# A minibinder against the helix and loops of PYL4

The surface this binder covers on the abscisic acid receptor PYL4 consists of one face of a helix and several neighboring loops. The helix presents acidic side chains beside aromatic and aliphatic ones, while the loops mix hydrophobic and polar groups. The binder is a helical protein of 90 residues. All structures and binding effects described here are computed, and only experiments could confirm them.

Target sequence: MHKHACRAPPFLRRIRRRHRPDSNDGSKRFPSLSCDATAARFHTHEVGPNQCCSAVIQEISAPISTVWSVVRRFDNPQAYKHFLKSCSVIDGDGGNVGSLRQVHVVSGLPAASSTERLDILDDERHVISFSVVGGDHRLSNYRSVTTLHSSPVSGTVVVESYVVDVPPGNTKEETCDFVDVHKRSEISVI

Starting binder sequence: MSRSEEIKEDYRKAVREMIKAVKEGKLEEYEKVEKEFFEKYPGPDKIPFEFWFKKLKEGKIDANEFVLKLLFYGMVDEDLLEFVKEQLKK

Folding the sequences together gives this model.
Amino acid sequence: MHKHACRAPPFLRRIRRRHRPDSNDGSKRFPSLSCDATAARFHTHEVGPNQCCSAVIQEISAPISTVWSVVRRFDNPQAYKHFLKSCSVIDGDGGNVGSLRQVHVVSGLPAASSTERLDILDDERHVISFSVVGGDHRLSNYRSVTTLHSSPVSGTVVVESYVVDVPPGNTKEETCDFVDVHKRSEISVI
Amino acid sequence: MSRSEEIKEDYRKAVREMIKAVKEGKLEEYEKVEKEFFEKYPGPDKIPFEFWFKKLKEGKIDANEFVLKLLFYGMVDEDLLEFVKEQLKK
């Protein structure tokens, strides 16, 4: 565990330190991450003194092109985030960097909405990134990067890393533990 | 009363009951209220309550800290603020 895990997700650094001649010697069902240096760079975050960062890894039994066709839709996150009620593109076309979306959760309790800006959409590398720039929600200054990776064993590995503000009087560990649980619950139904 | 206003009133009632149960050490009562509300109104807003309540049960935070987490993580609206202040004084 890195003391300052916030510059790169710990799991990505551990994978890179193994010198990528990655063989699954007798392993049956591992996500065989073929992490390249480009993908690892996308998961490196600038983290302020009152912020924390972490990552969530999930495996999906589907080809990467199928998973990407869903995950890439900045204008339709409710297709895989089952607690979203609606999404509206309020500036830009929803596919250009700088597009803004407004997202509403199913329950709206307390009234929860998020205004989010598309930061990266790279179809060749399967990278999407967004920042929360406004709204009435719990994740202050949240920004994330999602990358997809092919795995011959499991189909697709989804890596989502993020940075978020630590609320006053809270610890980095508490905050990121909370956000990790929330993020796993948000996308676990793909 | 609109549907949205009805949900908000039910929410505030449930949150008041949950906080009182935690402050009185009645953790089974908290769990009943949480379950009943989120069965009626499913959604992701249950996740913060489950997360912080688990920390309370594990002894990692106490009852006042639990209430403060609800405030800091956005589960307390303006109509609940006076109730929360009163509970924190105890």
């Amino acid at each position: 565990m890195h003391k300052h895990a916030c510059r790169a997700p710990p799991f990505l650094r551990r994978i890179r330190r193994r010198h990528r001649p990655d063989s699954n010697d007798g392993s049956k069902r591992f996500p065989s991450l073929s992490c390249d240096a480009t993908a690892a760079r996308f998961h490196t975050h600038e983290v302020g003194p009152n912020q924390c960062c972490s990552a969530v890894i999930q495996e999906i039994s589907a080809p990467i092109s199928t998973v990407w066709s869903v995950v890439r839709r900045f204008d339709n996150p409710q297709a895989y985030k089952h607690f979203l009620k609606s999404c509206s593109v309020i500036d830009g076309d929803g596919g250009n960097v700088g597009s803004l979306r407004q997202v509403h959760v199913v329950s709206g309790l307390p009234a929860a909405s998020s205004t989010e800006r598309l930061d990266i959409l790279d179809d060749e590398r399967h990278v999407i990134s967004f920042s929360v720039v406004g709204g009435d929600h719990r994740l202050s200054n949240y920004r994330s990067v999602t990358t997809l990776h092919s795995s011959p064993v499991s189909g697709t590995v989804v890596v989502e890393s993020y940075v978020v503000d630590v609320p006053p009087g809270n610890t980095k560990e508490e905050t990121c533990d909370f956000v990790d649980v929330h993020k796993r619950s948000e996308i676990s139904v793909i | 009363m609109s549907r949205s206003e009805e949900i908000k009133e039910d929410y505030r009632k449930a949150v008041r009951e949950m906080i009182k149960a935690v402050k009185e050490g009645k953790l089974e009562e908290y769990e009943k209220v949480e379950k009943e509300f989120f069965e009626k109104y499913p959604g992701p807003d249950k996740i913060p309550f489950e997360f912080w309540f688990k920390k309370l049960k594990e002894g990692k935070i106490d009852a006042n800290e639990f209430v403060l987490k609800l405030l800091f993580y956005g589960m307390v609206d303006e109509d609940l603020l006076e109730f929360v202040k009163e509970q924190l004084k105890k």

Each step alters the parent sequence, meaning the best design so far, and is compared with it. Mutations always refer to the binder.

## Beside the target's loops

Step 1 is G74Y, in the loop after binder helix 4, where Gly74 just grazes target Arg138. The variant comes out far behind in the prediction and is dropped. It has no reliable bound arrangement to inspect, but a tyrosine may be too bulky here, or the turn may need backbone angles that glycine adopts most easily.

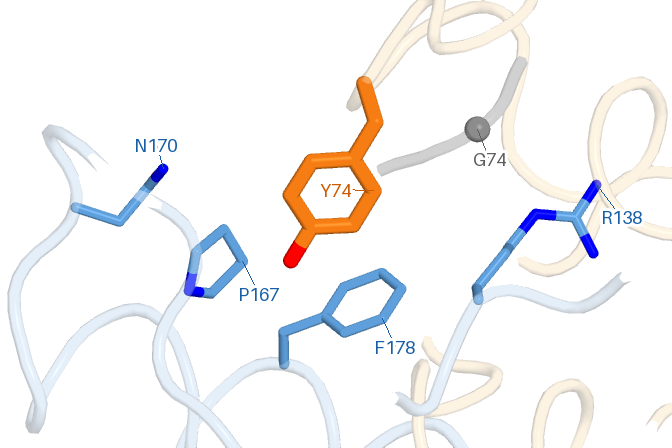
G74Y laid onto the parent's pose, with the old residue in gray, the new one in orange and target Arg138, Pro167, Asn170 and Phe178 in blue. Dashes in these pictures mark polar contacts in a single prediction; the text follows the consensus of the predictions, so the two can differ.

Step 2, K8A, shortens a lysine in binder helix 1 that has no consistent contact with the target. The mutation is computed to be strongly unfavorable, so Lys8 stays. The variant cannot be placed on the target with confidence, and the parent's contacts do not explain why.

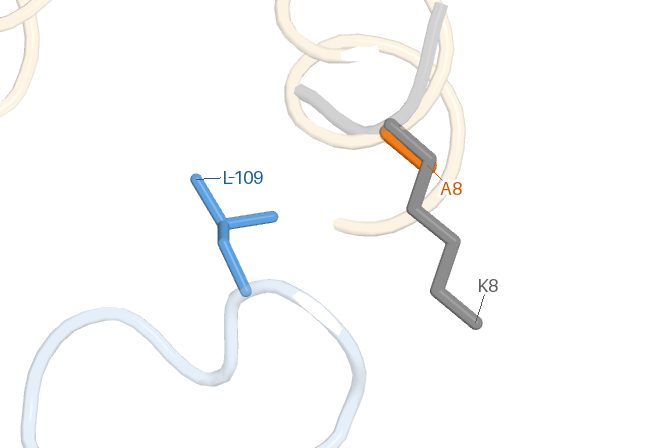
K8A on the parent's pose, near target Leu109.

## The acidic side of the target helix

Step 3 makes K55N in binder helix 3, where Lys55 lightly brushes target Asp177. The prediction is about level, and the parent sequence is retained. Asn55 makes no lasting contact, which suggests that the lysine's positive charge contributes little.

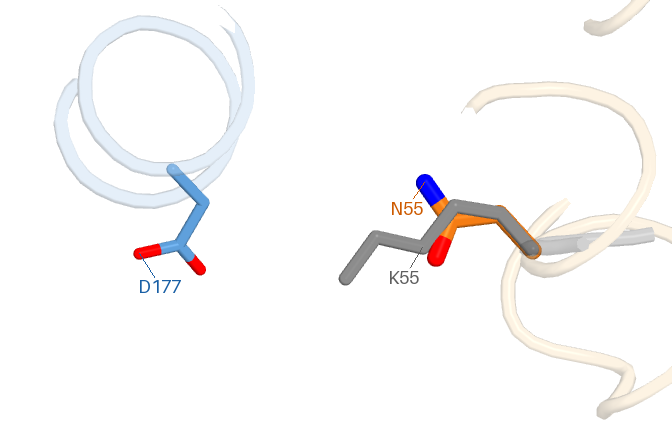
K55N beside target Asp177.

Step 4, K55D, replaces the same lysine near target Asp177 with an acid. This variant falls far behind in the prediction and is set aside, with no dependable placement on the target. Since the similarly sized asparagine is tolerated, the likely problem is the added negative charge, which could repel Asp177.

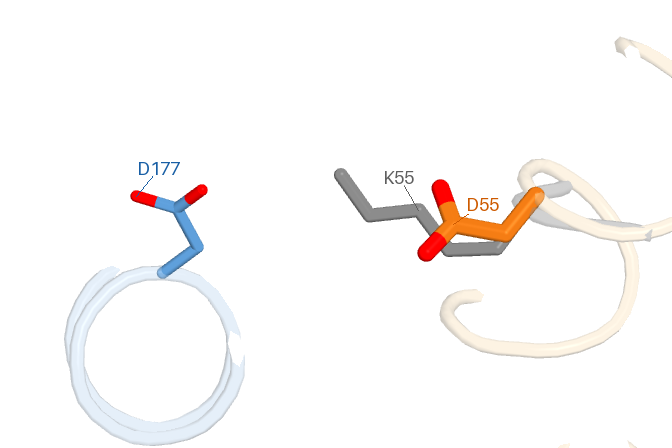
K55D on the parent's pose, beside target Asp177.

Step 5 is K69E, in binder helix 4. Lys69 donates a hydrogen bond to target Asn170 and forms a salt bridge, a close pairing of opposite charges, with target Glu174. The reversal is computed to be very unfavorable and is not kept. No trustworthy complex emerges, plausibly because glutamate cannot donate that bond and would face another acid.

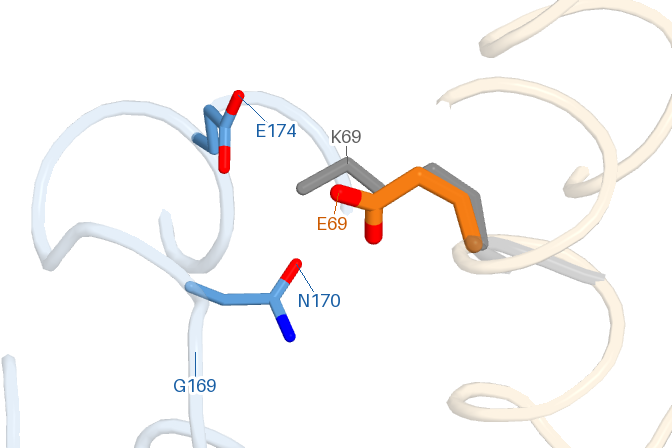
K69E on the parent's pose, with target Gly169, Asn170 and Glu174.

## The binder loop leading into helix 3

Step 6, G43Y, changes a loop glycine that only skims target Phe83. It ends up far behind in the prediction, and Gly43 remains. The variant's position on the target is uncertain. Although aromatic rings can pair well, this loop may lack the room for one or depend on glycine's flexibility.

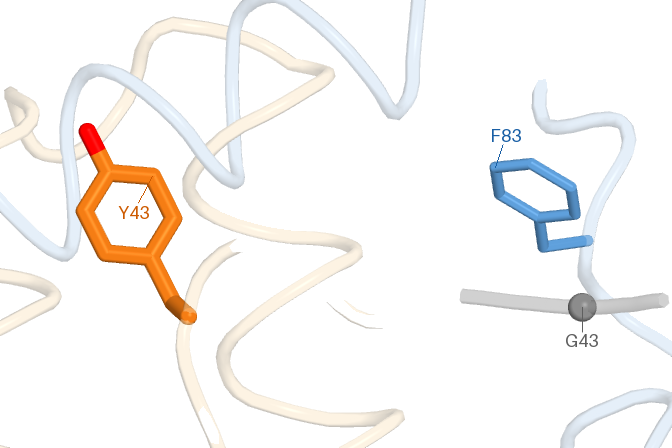
G43Y on the parent's pose, next to target Phe83.

Step 7 combines P44V + D77P. Binder Pro44 rests against target Phe83, while binder Asp77, in the loop after helix 4, has no regular partner. The pair comes out ahead in the prediction and becomes the parent sequence.

Val44 now lies against target Val106 and Leu109, and Pro77 brushes target Pro110. Binder Asp45 also changes partners: it loses its hydrogen bond to target Ser107, its packing with Leu109 and its salt bridge with Arg138, and instead meets target Phe83 and hydrogen-bonds to His182. The loop may be settling into a better fit, but neither mutation can be credited alone.

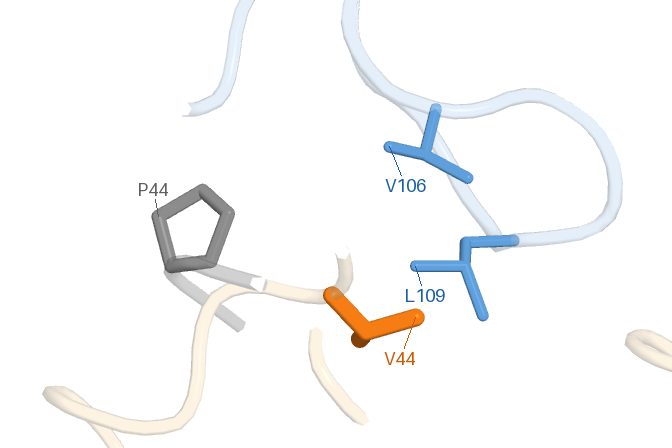
P44V with the earlier binder laid onto the new pose, beside target Val106 and Leu109.

Step 8 is D45N + I47P. Binder Asp45 touches target Phe83 and bonds to His182, and Ile47 in binder helix 3 leans on those same residues. Together the mutations are computed to be highly unfavorable, and both are discarded. The bound arrangement is unreliable, so the cause could be the lost charge, proline's restricted backbone or both.

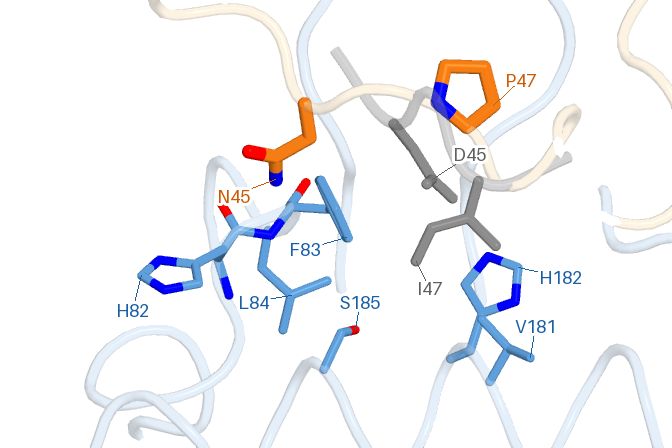
D45N + I47P on the parent's pose, with target residues including Phe83, Val181, His182 and Ser185.

## The binder loop after helix 4

Step 9, V76L, lengthens a side chain that makes only glancing contact with target Pro110. The change is computed to be favorable and is carried forward. Leu76 still only grazes Pro110, but binder Tyr73 gains a hydrogen bond to target Asn170, while binder Ile47 leaves target Phe83. Any benefit seems indirect, perhaps through a small shift in how the binder sits.

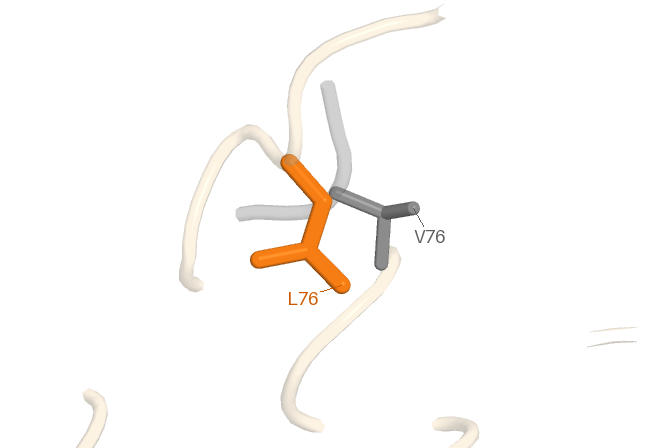
V76L, with no target residue near enough to be drawn.

In step 10, M75G removes the side chain of a methionine that now only brushes target Pro110. The variant comes out ahead in the prediction and takes over as the parent sequence. Gly75 keeps that faint contact. Elsewhere, binder Lys8, Ile47 and Phe72 gain contacts with target Leu109, Phe83 and Pro168, respectively, while binder Ile7 and Val44 part from Leu109. A smaller, more flexible residue may let the surrounding helices settle differently.

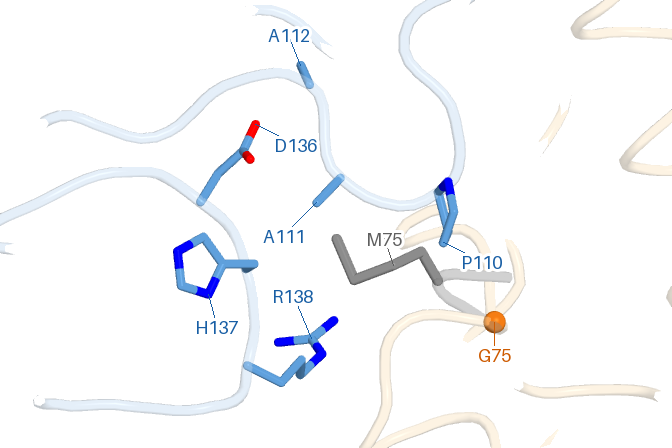
M75G near target residues including Pro110, Ala111, His137 and Arg138.

## Binder helices 3 and 4 and their flanking loops

Step 11 tries I47P alone, replacing an isoleucine that sits against target Phe83, His182 and Ser185. It trails far behind in the prediction, so Ile47 is kept. The binder adopts a different pose, with Pro47 against target Phe11. Proline probably gives up useful hydrophobic contact and may disturb the helix, which could also account for step 8.

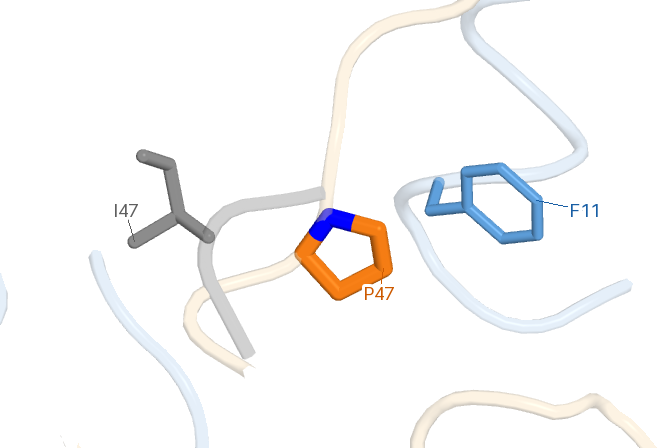
I47P with the earlier binder laid onto the new pose, near target Phe11.

Step 12, G75I, puts a branched side chain on the loop glycine that skims target Pro110. This is computed to be strongly unfavorable, and the parent sequence stands. Ile75 scarcely reaches target Leu109, binder Lys8 loses its contact with that leucine, and binder Phe72 separates from target Pro167 and Pro168. With glycine ahead of both methionine and isoleucine, this position appears to favor small size or backbone freedom.

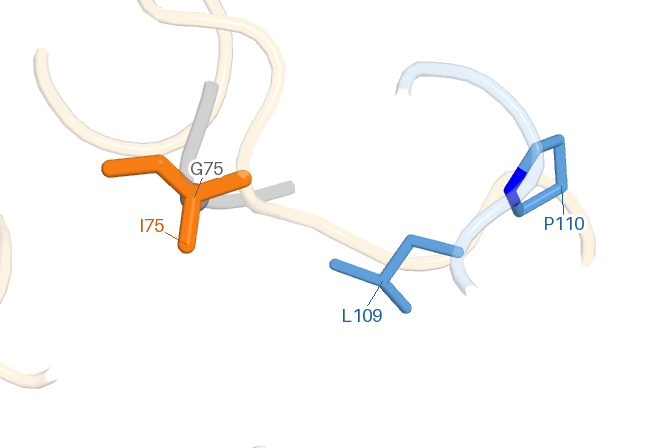
G75I beside target Leu109 and Pro110.

Step 13 pairs D45F + Y73F. Binder Asp45 contacts target Phe83 and hydrogen-bonds to His182. Tyr73, in binder helix 4, nestles among target Leu139, Pro167, Asn170, Thr175 and Phe178, with hydrogen bonds to Asn170 and Thr175. The pair comes out far behind in the prediction and is not adopted.

Both phenylalanines keep the old neighbors but lose the hydrogen bonds, and binder Ile47 lifts away from target Phe83 and His182. Hydrophobic contact may be unable to replace those polar interactions, though the cost cannot be divided between the mutations.

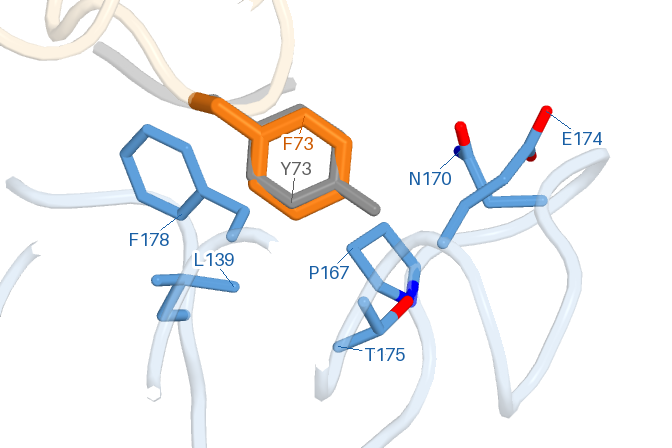
Y73F among target Leu139, Pro167, Asn170, Glu174, Thr175 and Phe178.

Step 14, K69Q, substitutes a neutral amide for the lysine that bonds to target Asn170 and pairs with Glu174. The mutation is computed to be very unfavorable, leaving Lys69 in place. No convincing bound structure is found. Since both glutamine and glutamate fare poorly, repulsion alone cannot be the explanation, and the positive charge itself probably matters.

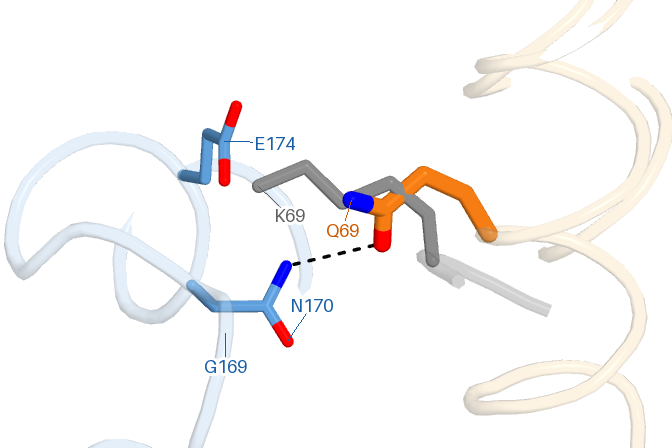
K69Q near target Gly169, Asn170 and Glu174.

Step 15, F72A, removes a ring in binder helix 4 that lies against target Pro167 and Pro168. It comes out ahead in the prediction and is kept. Ala72 still meets Pro167 but no longer reaches Pro168. The contacts offer no clear reason for the gain, although a smaller side chain might fit more easily against this target loop.

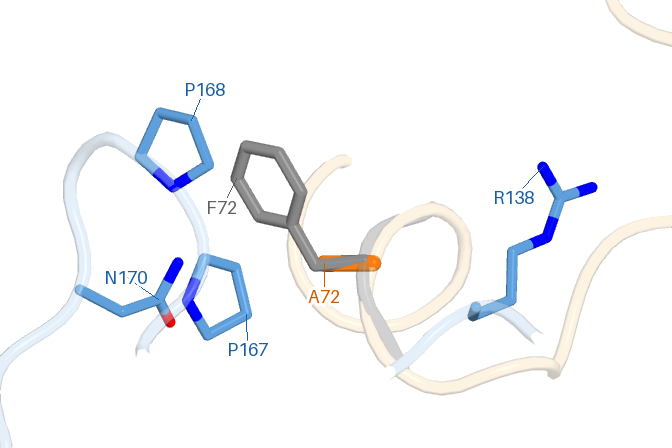
F72A with target Arg138, Pro167, Pro168 and Asn170.

## The whole interface

The best design overall carries P44V + F72A + M75G + V76L + D77P. It comes out far ahead of the start in the prediction, and its interface is modelled with confidence.

Final binder sequence: MSRSEEIKEDYRKAVREMIKAVKEGKLEEYEKVEKEFFEKYPGVDKIPFEFWFKKLKEGKIDANEFVLKLLAYGGLPEDLLEFVKEQLKK

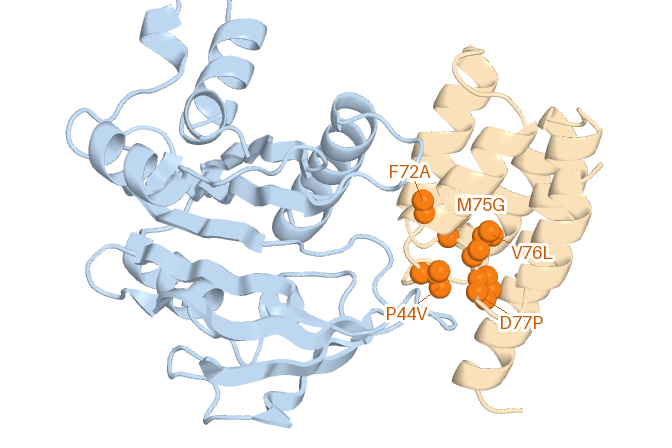
The final complex, with the target in pale blue, the binder in pale orange and side chains that differ from the start as orange spheres.

Against this surface of PYL4, the predictions favor hydrophobic coverage supported by well-placed polar groups. Binder Pro48, Phe51, Trp52 and Tyr73 gather around target Phe178, and binder Tyr11 covers target Leu109, although of these only Tyr73 is varied here. Binder position 69 appears to need a positive side chain for target Glu174, and position 47 suits a hydrophobic one such as isoleucine against target His182. Hydrogen bonding from binder Asp45 and Tyr73 also looks valuable, on the evidence of paired mutations.

Elsewhere on the binder, the predictions favor small residues at 72 and 75, leucine at 76, and valine at 44 together with proline at 77. They argue against tyrosine in place of Gly43 or Gly74, alanine at 8, proline at 47, isoleucine at 75, and negative charge at 55 or 69, where the binder faces the acidic side of the target helix.